Researcher: The starting design is an antibody Fv against a helix-turn-helix transcriptional regulator from Gammaproteobacteria. How does it sit?

Target: MVHISFSRNFKSANGISFNTWLINARLNQSLELLESTNLAVTEVSEKAGFSSEQIYRKHFVQKYGIAPKAWKKMFKSKSTR

Starting design: VH: QVQLVQSGAEVKKPGSSVKVSCKASGGTFSEYAISWVRQAPGQGLEWMGGIILKYDVTNYAQKFQGRVTITADESTSTAYMELSSLRSEDTAVYYCARGLESGQPWAFGYWGRGTLVTVSS VL: DIQMTQSPSTLSASVGDRVTITCRASEGIRFFLAWYQQKPGKAPKLLIYKASSLESGVPSRFSGSRSGTEFTLTISSLQPDDFATYYCQQNLPVPLTFGGGTKVEIK

Computed backbone of the complex, before any changes:
């Protein structure tokens, strides 16, 4: 008898792996921090639960197509073109 | 002023590849996102992927993953899109587009005129 | 991937009408929404970015708004130059996705 694993059940129920879901949740947390605080990108990555700023930046750019620092700049000033 | 000049129309056979170029002028080439968007006859707009040289990031729409390669050459300010294993369904106008200045890299303020790629036997 | 559900697909209107086009995102995209106008044989033209910011050179009769995941493009008084196809586009996260388009035709 094969026991159903957490990872297989999670993917079946949610349509994505747990690791992907967790990365997405951490990225969403980091957006809130960038918008609501003046924290440096290093501090944002730590508070969002990433093991390093390098890992945070890579996932952030991969998902959002823009660096966290550029995102932060966009939210602190109105876009002018 | 920003201009995007694309290579000319192409007629291709099924199974072959096409490489479309997009030469950008104005601004610092590596700082902006360059994307490729296609439109089949009578159809809507479809994002294929894009590149930002400054961050060494290339992203592809899942539909095209494995068939599309997007590259750029900073020295010539030219982006390229290569689509392989062509089918008749790939007949479309292929646009390059550039994001706005800082703050909105994926809002496409600048567009090339498009390159018609026709795939027929 | 985020789906953008755009409605209506076709809209018939007269010059002077108030025209409203709607896009709904399948999940939250904040203000990362752009609107484009496209005329036959031409590349799309950016009208609105950041959901409500008017692109330079775009007439003030165009406006954009957001309520949650629903986004609206409004043309306050339709002009002859405004008969075209309009597309919404979510531009965060990647991959970027377009709505299916709304063709605005003369009544």
């Amino acid at each position: 008898m094969v026991h159903i694993s957490f990872s297989r059940n999670f993917k079946s129920a949610n349509g994505i792996s747990f690791n992907t879901w967790l990365i997405n949740a951490r990225l969403n947390q980091s957006l809130e921090l960038l918008e609501s605080t003046n924290l440096a990108v290093t501090e944002v990555s730590e508070k969002a639960g990433f093991s390093s700023e390098q890992i945070y930046r890579k996932h952030f750019v991969q998902k959002y197509g823009i660096a966290p620092k550029a995102w932060k700049k966009m939210f602190k000033s109105k876009s002018t073109r | 002023q920003v201009q995007l000049v694309q290579s000319g129309a192409e007629v291709k056979k099924p199974g072959s590849s096409v490489k479309v170029s997009c030469k950008a002028s104005g601004g610092t080439f590596s700082e902006y996102a360059i994307s490729w968007v296609r439109q089949a006859p009578g159809q809507g707009l479809e994002w294929m992927g894009g590149i930002i040289l400054k961050y060494d990031v290339t992203n592809y729409a899942q539909k095209f993953q494995g068939r599309v390669t997007i590259t750029a050459d900073e020295s010539t300010s030219t982006a390229y899109m290569e689509l392989s294993s062509l089918r008749s369904e790939d007949t479309a106008v292929y646009y390059c587009a550039r994001g706005l200045e800082s703050g909105q890299p994926w809002a496409f303020g600048y567009w090339g005129r498009g390159t018609l790629v026709t795939v027929s036997s | 991937d985020i789906q953008m559900t755009q409605s209506p697909s076709t809209l018939s209107a007269s010059v002077g009408d108030r025209v409203t086009i709607t896009c709904r995102a399948s999940e939250g995209i904040r203000f990362f929404l752009a609107w484009y106008q496209q005329k036959p044989g031409k590349a799309p033209k950016l009208l609105i970015y950041k959901a409500s910011s008017l692109e330079s050179g775009v007439p003030s009769r165009f406006s954009g708004s957001r309520s949650g995941t629903e986004f609206t493009l409004t043309i306050s008084s339709l002009q002859p130059d405004d008969f075209a196809t309009y597309y919404c586009q979510q531009n965060l996260p990647v991959p970027l996705t377009f709505g299916g388009g709304t063709k605005v035709e003369i009544k």

Modeller: All structures and binding effects here are predicted, not measured. Numbering is sequential along each chain; binder residues are marked heavy or light, and the rest are the target's.

Light Phe31, Phe32, Leu92 and Pro93 cover a patch formed by Lys63, Tyr64, Trp71, Met74 and Phe75. Light Arg30 makes a salt bridge with Glu35, and light Val94 a backbone hydrogen bond with Lys63. The heavy CDR-H2 and CDR-H3 loops lie along Val61 to Ala67. This is our first baseline.

Researcher: How does light Phe32 to Val, in CDR-L1, change affinity?

Modeller: It probably leaves it unchanged. The ring rests against Trp71, Met74 and Phe75, whereas valine holds no steady contact. The contacts don't explain why that loss is tolerated.

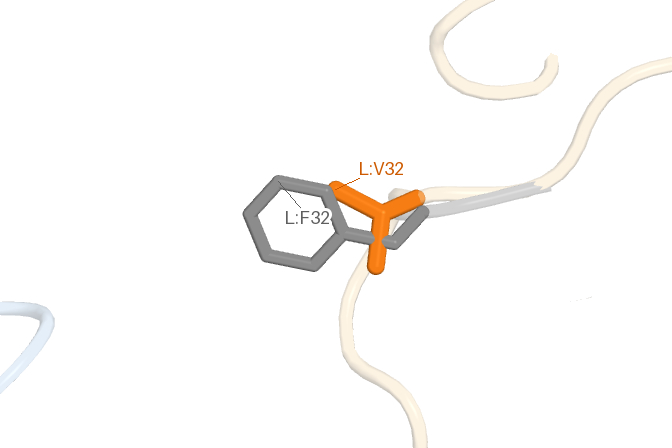
Light Phe32 to Val, old side chain gray and new orange, with no target residue (blue in these close-ups) near enough to draw. Here and below, any dashes link polar atoms that lie close in one sampled model; a bond that most other predictions lack is treated as absent in the text.

Researcher: What is the expected effect of heavy Leu100 to Phe, in CDR-H3?

Modeller: Little to none is expected. Leucine has no lasting contact, and phenylalanine only grazes Thr80 as the pose shifts.

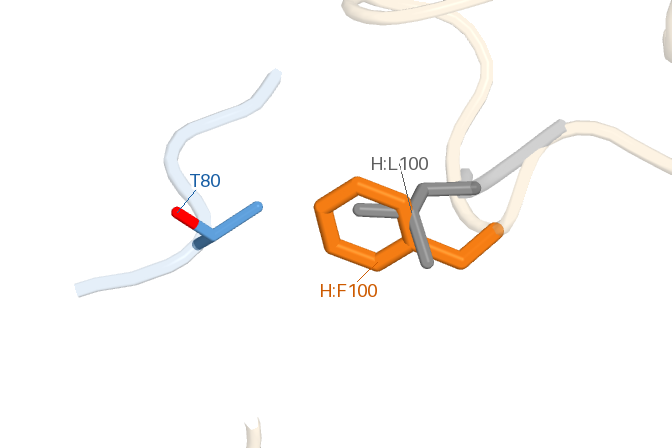
Heavy Leu100 to Phe, with target Thr80.

Researcher: Should light Tyr49 to Val, in the framework, count as a gain of binding?

Modeller: No, it is predicted to be neutral. Valine gives up only a faint touch on Arg81, the target's last residue.

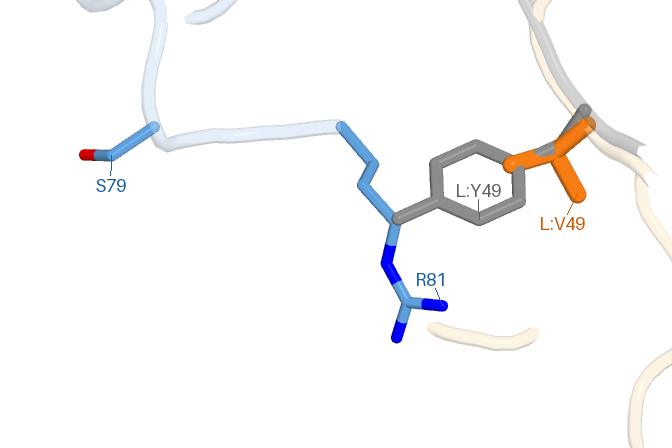
Light Tyr49 to Val, with target Ser79 and Arg81.

Researcher: How does heavy Tyr55 to Trp, in CDR-H2, affect affinity?

Modeller: Predicted affinity stays about level. The larger ring trades Ala67 for Ala70 and Met74, and light Val94 picks up Gly65. Either aromatic seems to suit this surface.

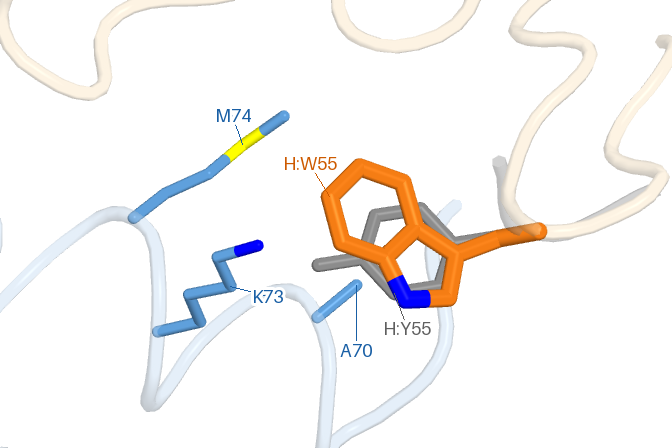
Heavy Tyr55 to Trp, with target Ala70, Lys73 and Met74.

Researcher: What should I expect from light Arg30 to Thr, in CDR-L1?

Modeller: Weaker predicted binding. Threonine cannot replace the salt bridge to Glu35, but this design has no reliable pose, so the cause is uncertain.

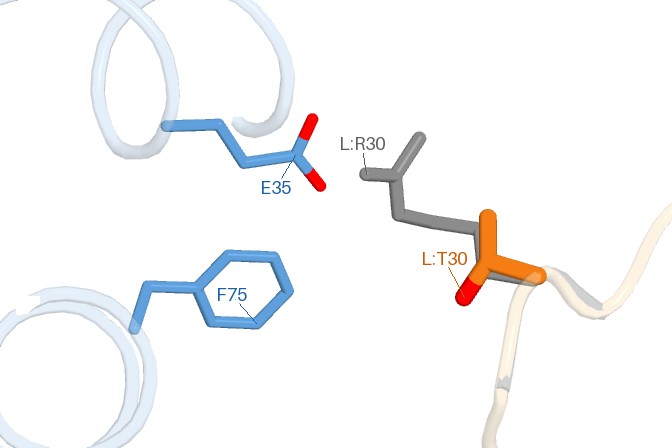
Light Arg30 to Thr, overlaid on the baseline pose, with target Glu35 and Phe75.

Researcher: Is heavy Gly103 to Phe, in CDR-H3, a gain-of-binding mutation?

Modeller: No, modelled binding is about the same. Glycine skims Met74, and the ring only brushes Met74, Phe75 and Lys78, apparently burying little.

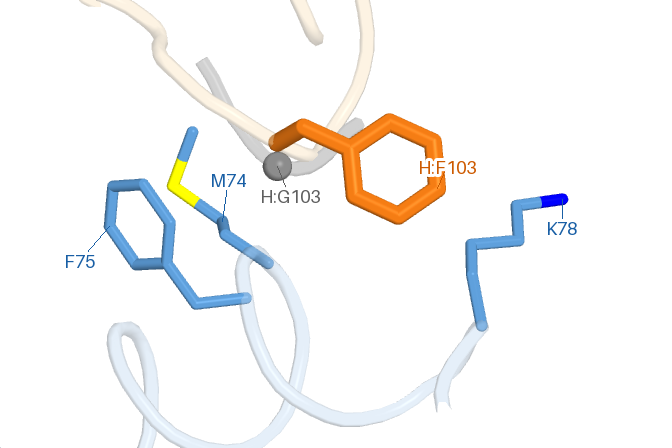
Heavy Gly103 to Phe, with target Met74, Phe75 and Lys78.

Researcher: How does light Phe32 to Trp change affinity?

Modeller: It probably raises it greatly, and this design becomes the baseline. Tryptophan keeps Trp71 but leaves Met74 and Phe75, and the pose shifts. Heavy Tyr55 reaches Met74, heavy Val57 moves from Val61 to Ile66, and heavy Asn59 hydrogen-bonds to the Gly65 backbone. Heavy Trp106 loses its packing against Gly65, and light Phe31 leaves Phe75. Since valine here was neutral, I infer that the larger ring helps by reseating the whole antibody.

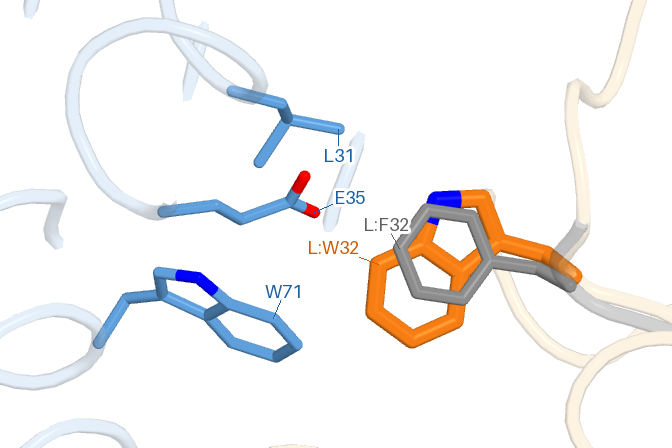
Light Phe32 to Trp, with target Leu31, Glu35 and Trp71.

Researcher: What is the expected effect of heavy Val57 to Leu, in CDR-H2?

Modeller: It is expected to diminish binding sharply. Valine nestles against Ile66 in a target loop, while the leucine design finds no dependable pose. The longer side chain may not fit.

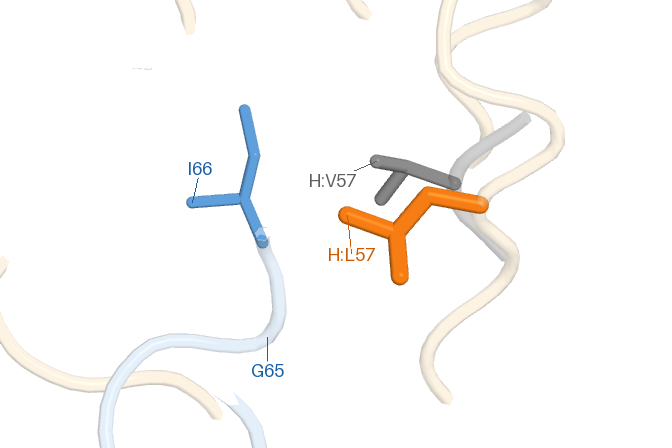
Heavy Val57 to Leu, overlaid on the baseline pose, with target Gly65 and Ile66.

Researcher: Should light Arg30 to Pro be considered a gain?

Modeller: No, it is predicted to lose a great deal of binding, and its pose is uncertain. In this baseline, arginine lies against Asn28 and pairs with Glu32 and Glu35. Proline removes those interactions and may also distort CDR-L1.

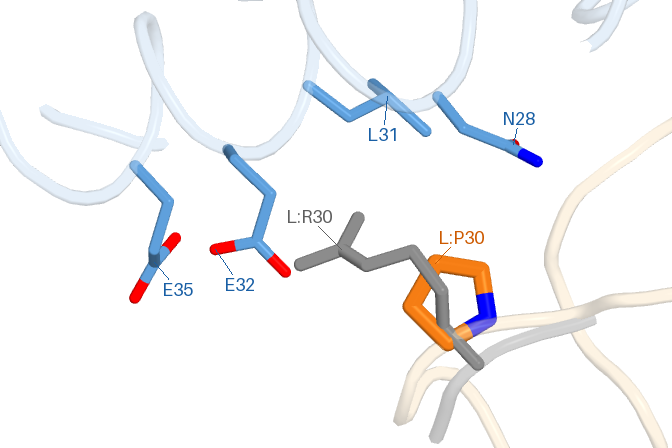
Light Arg30 to Pro, with target Asn28, Leu31, Glu32 and Glu35.

Researcher: What does light Pro93 to Val, in CDR-L3, do to affinity?

Modeller: It probably raises it, so we carry it forward. Both residues sit against Lys63 and Tyr64. Light Trp32 gains Phe75, but heavy Pro105 loses Trp71, and heavy Leu100 and light Glu55 lose Arg81. Valine may let the loop settle more comfortably, though the contacts don't explain the gain.

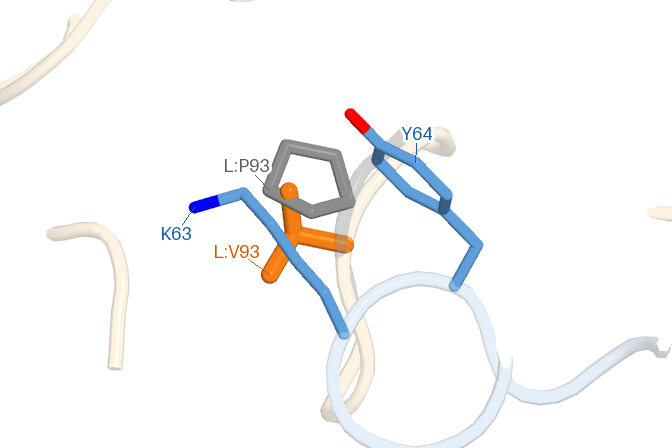
Light Pro93 to Val, with target Lys63 and Tyr64.

Researcher: What is expected of light Leu92 to Asp, next door?

Modeller: Much weaker predicted binding, with no trustworthy pose. Leucine sits among Leu31, Tyr64 and Trp71, a hydrophobic patch where burying a charge is likely to be costly.

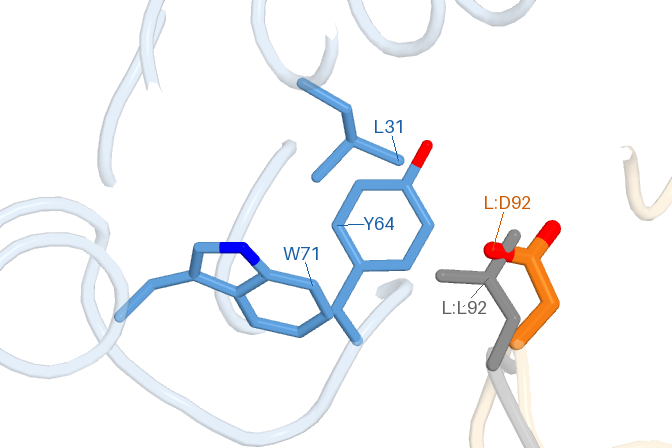
Light Leu92 to Asp, overlaid on the baseline pose, with target Leu31, Tyr64 and Trp71.

Researcher: Does light Phe31 to Tyr, in CDR-L1, count as a gain?

Modeller: No, it is computed to be neutral. Phenylalanine now only grazes Glu35, and tyrosine's added hydroxyl finds no steady partner on the target.

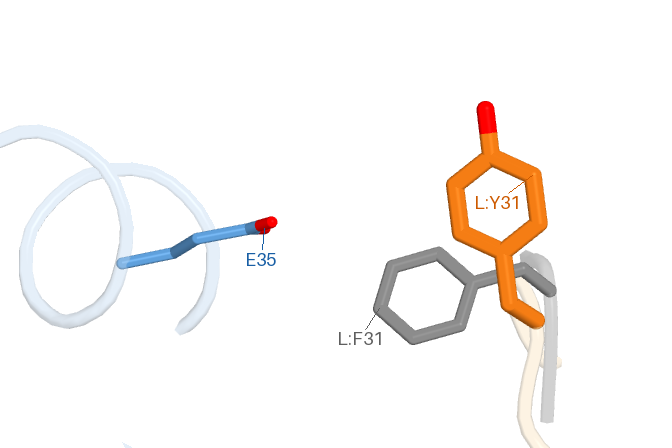
Light Phe31 to Tyr, with target Glu35.

Researcher: How does heavy Asn59 to Phe, in CDR-H2, change affinity?

Modeller: It probably lowers it greatly. Phenylalanine still touches Gly65 but cannot make asparagine's hydrogen bond to that backbone, and heavy Val57 loses Ile66. This loop seems to need a compact polar partner.

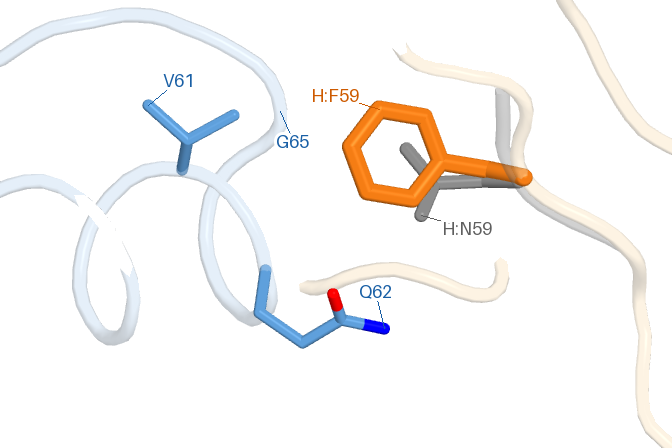
Heavy Asn59 to Phe, with target Val61, Gln62 and Gly65.

Researcher: What is the expected effect of light Leu92 to Ser?

Modeller: It is expected to weaken binding severely. Serine keeps Trp71 but loses Leu31 and Tyr64. Together with the aspartate result, this suggests the site needs nonpolar bulk, and that being uncharged is not enough.

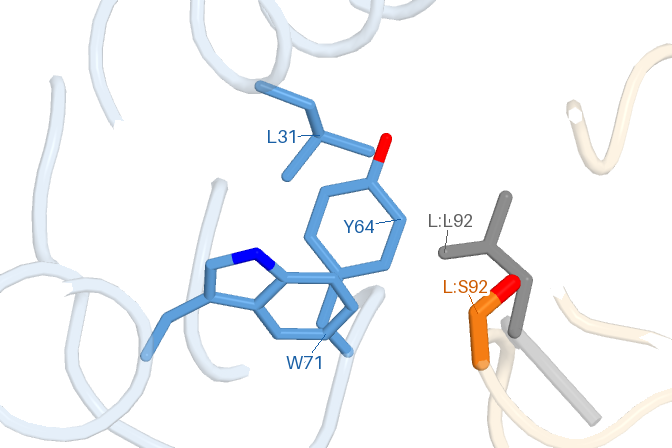
Light Leu92 to Ser, with target Leu31, Tyr64 and Trp71.

Researcher: Is heavy Ser102 to Val, in CDR-H3, a gain-of-binding mutation?

Modeller: Yes, it is predicted to gain binding and becomes the baseline. Both residues contact Met74, but valine plausibly suits that greasy side chain better. The target's tail also engages: heavy Tyr32 hydrogen-bonds to the Thr80 backbone, heavy Leu100 regains Arg81, and heavy Glu101 forms a salt bridge with it.

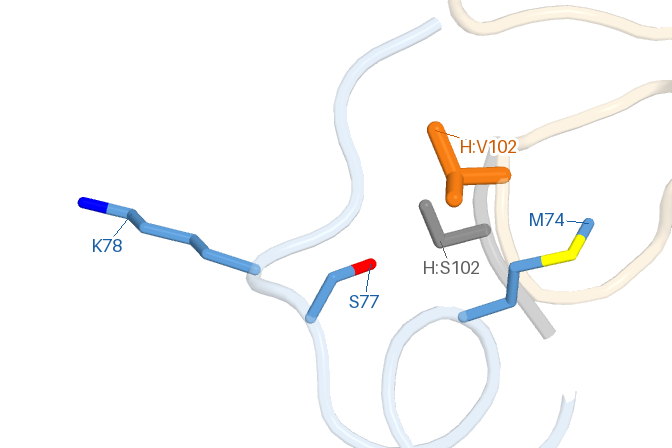
Heavy Ser102 to Val, with target Met74, Ser77 and Lys78.

Researcher: How does heavy Tyr110 to Leu, in CDR-H3, affect affinity?

Modeller: It probably lowers it. Tyrosine only brushes Arg81, and leucine holds no target contact. Although heavy Val102 gains Lys78, the tail contacts just described are lost, so the ring may support them indirectly.

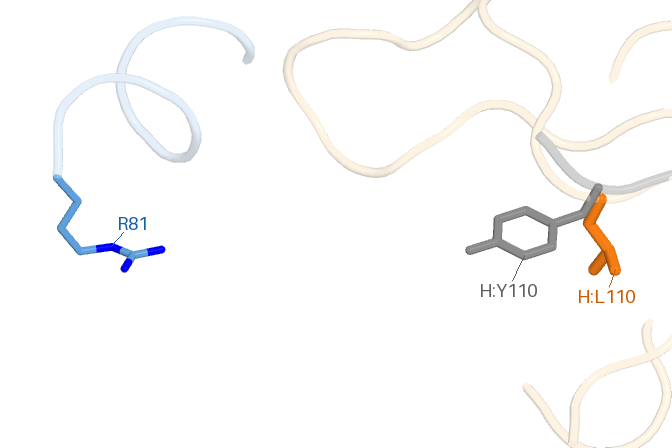
Heavy Tyr110 to Leu, with target Arg81.

Researcher: What should I expect from light Phe31 to Met?

Modeller: Essentially no predicted change. The faint touch on Glu35 disappears, while light Arg30 gains a salt bridge to Glu32. As with tyrosine, the position seems tolerant.

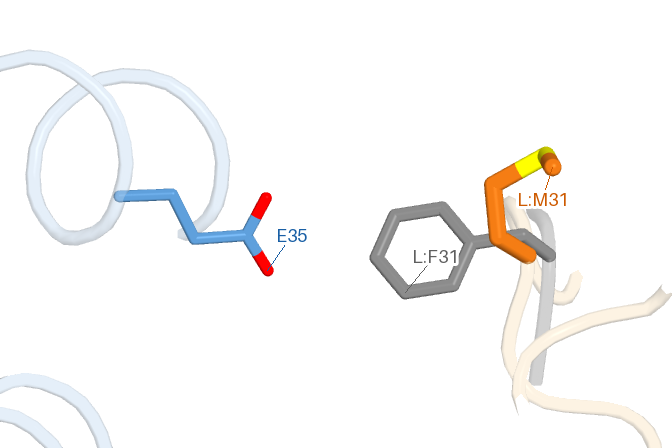
Light Phe31 to Met, with target Glu35.

Researcher: Should light Arg30 to Leu be considered a gain?

Modeller: No, modelled binding is neutral. Arginine contacts Leu31 and pairs with Glu35, whereas leucine just skims Leu31. The salt bridge thus looks dispensable here. Threonine and proline may have suited the loop's shape poorly, though they were compared with earlier baselines.

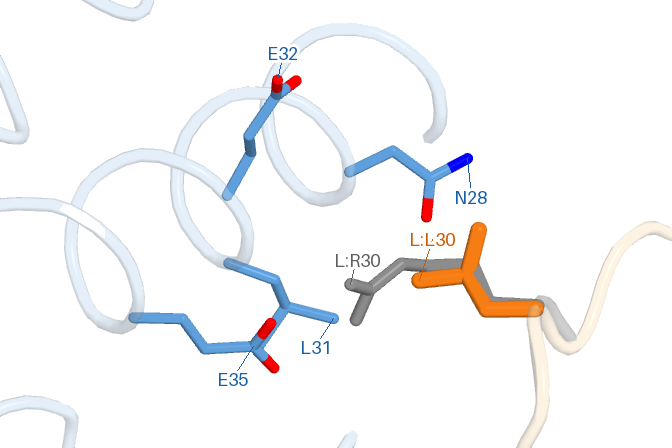
Light Arg30 to Leu, with target Asn28, Leu31, Glu32 and Glu35.

Researcher: Which design comes out best?

Modeller: The one combining light Phe32 to Trp, light Pro93 to Val and heavy Ser102 to Val. It is predicted to bind far better than the start, with a confidently modelled interface.

Final design: VH: QVQLVQSGAEVKKPGSSVKVSCKASGGTFSEYAISWVRQAPGQGLEWMGGIILKYDVTNYAQKFQGRVTITADESTSTAYMELSSLRSEDTAVYYCARGLEVGQPWAFGYWGRGTLVTVSS VL: DIQMTQSPSTLSASVGDRVTITCRASEGIRFWLAWYQQKPGKAPKLLIYKASSLESGVPSRFSGSRSGTEFTLTISSLQPDDFATYYCQQNLVVPLTFGGGTKVEIK

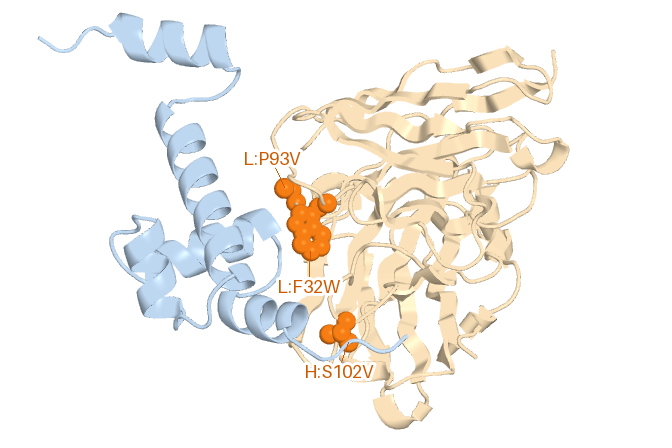
The final complex, with the target pale blue, the binder pale orange and the mutated side chains as orange spheres.

Researcher: What does this target want from a binder?

Modeller: The predictions favor nonpolar cover for its helical face: tryptophan at light 32 against Trp71, leucine at light 92 among Leu31, Tyr64 and Trp71, valine at light 93 against Lys63 and Tyr64, and valine at heavy 102 on Met74. The Gly65 and Ile66 loop is best served by a compact valine at heavy 57 and a hydrogen-bonding asparagine at heavy 59. At the tail, heavy Glu101 and light Glu55 pair with Arg81, with apparent support from heavy Tyr110.

The predictions argue against small polar or charged residues at light 92, extra bulk at heavy 57 or 59, leucine at heavy 110, and threonine or proline at light 30. Light 31 tolerates change, and larger rings at heavy 55, 100 or 103 bring no predicted benefit where tried.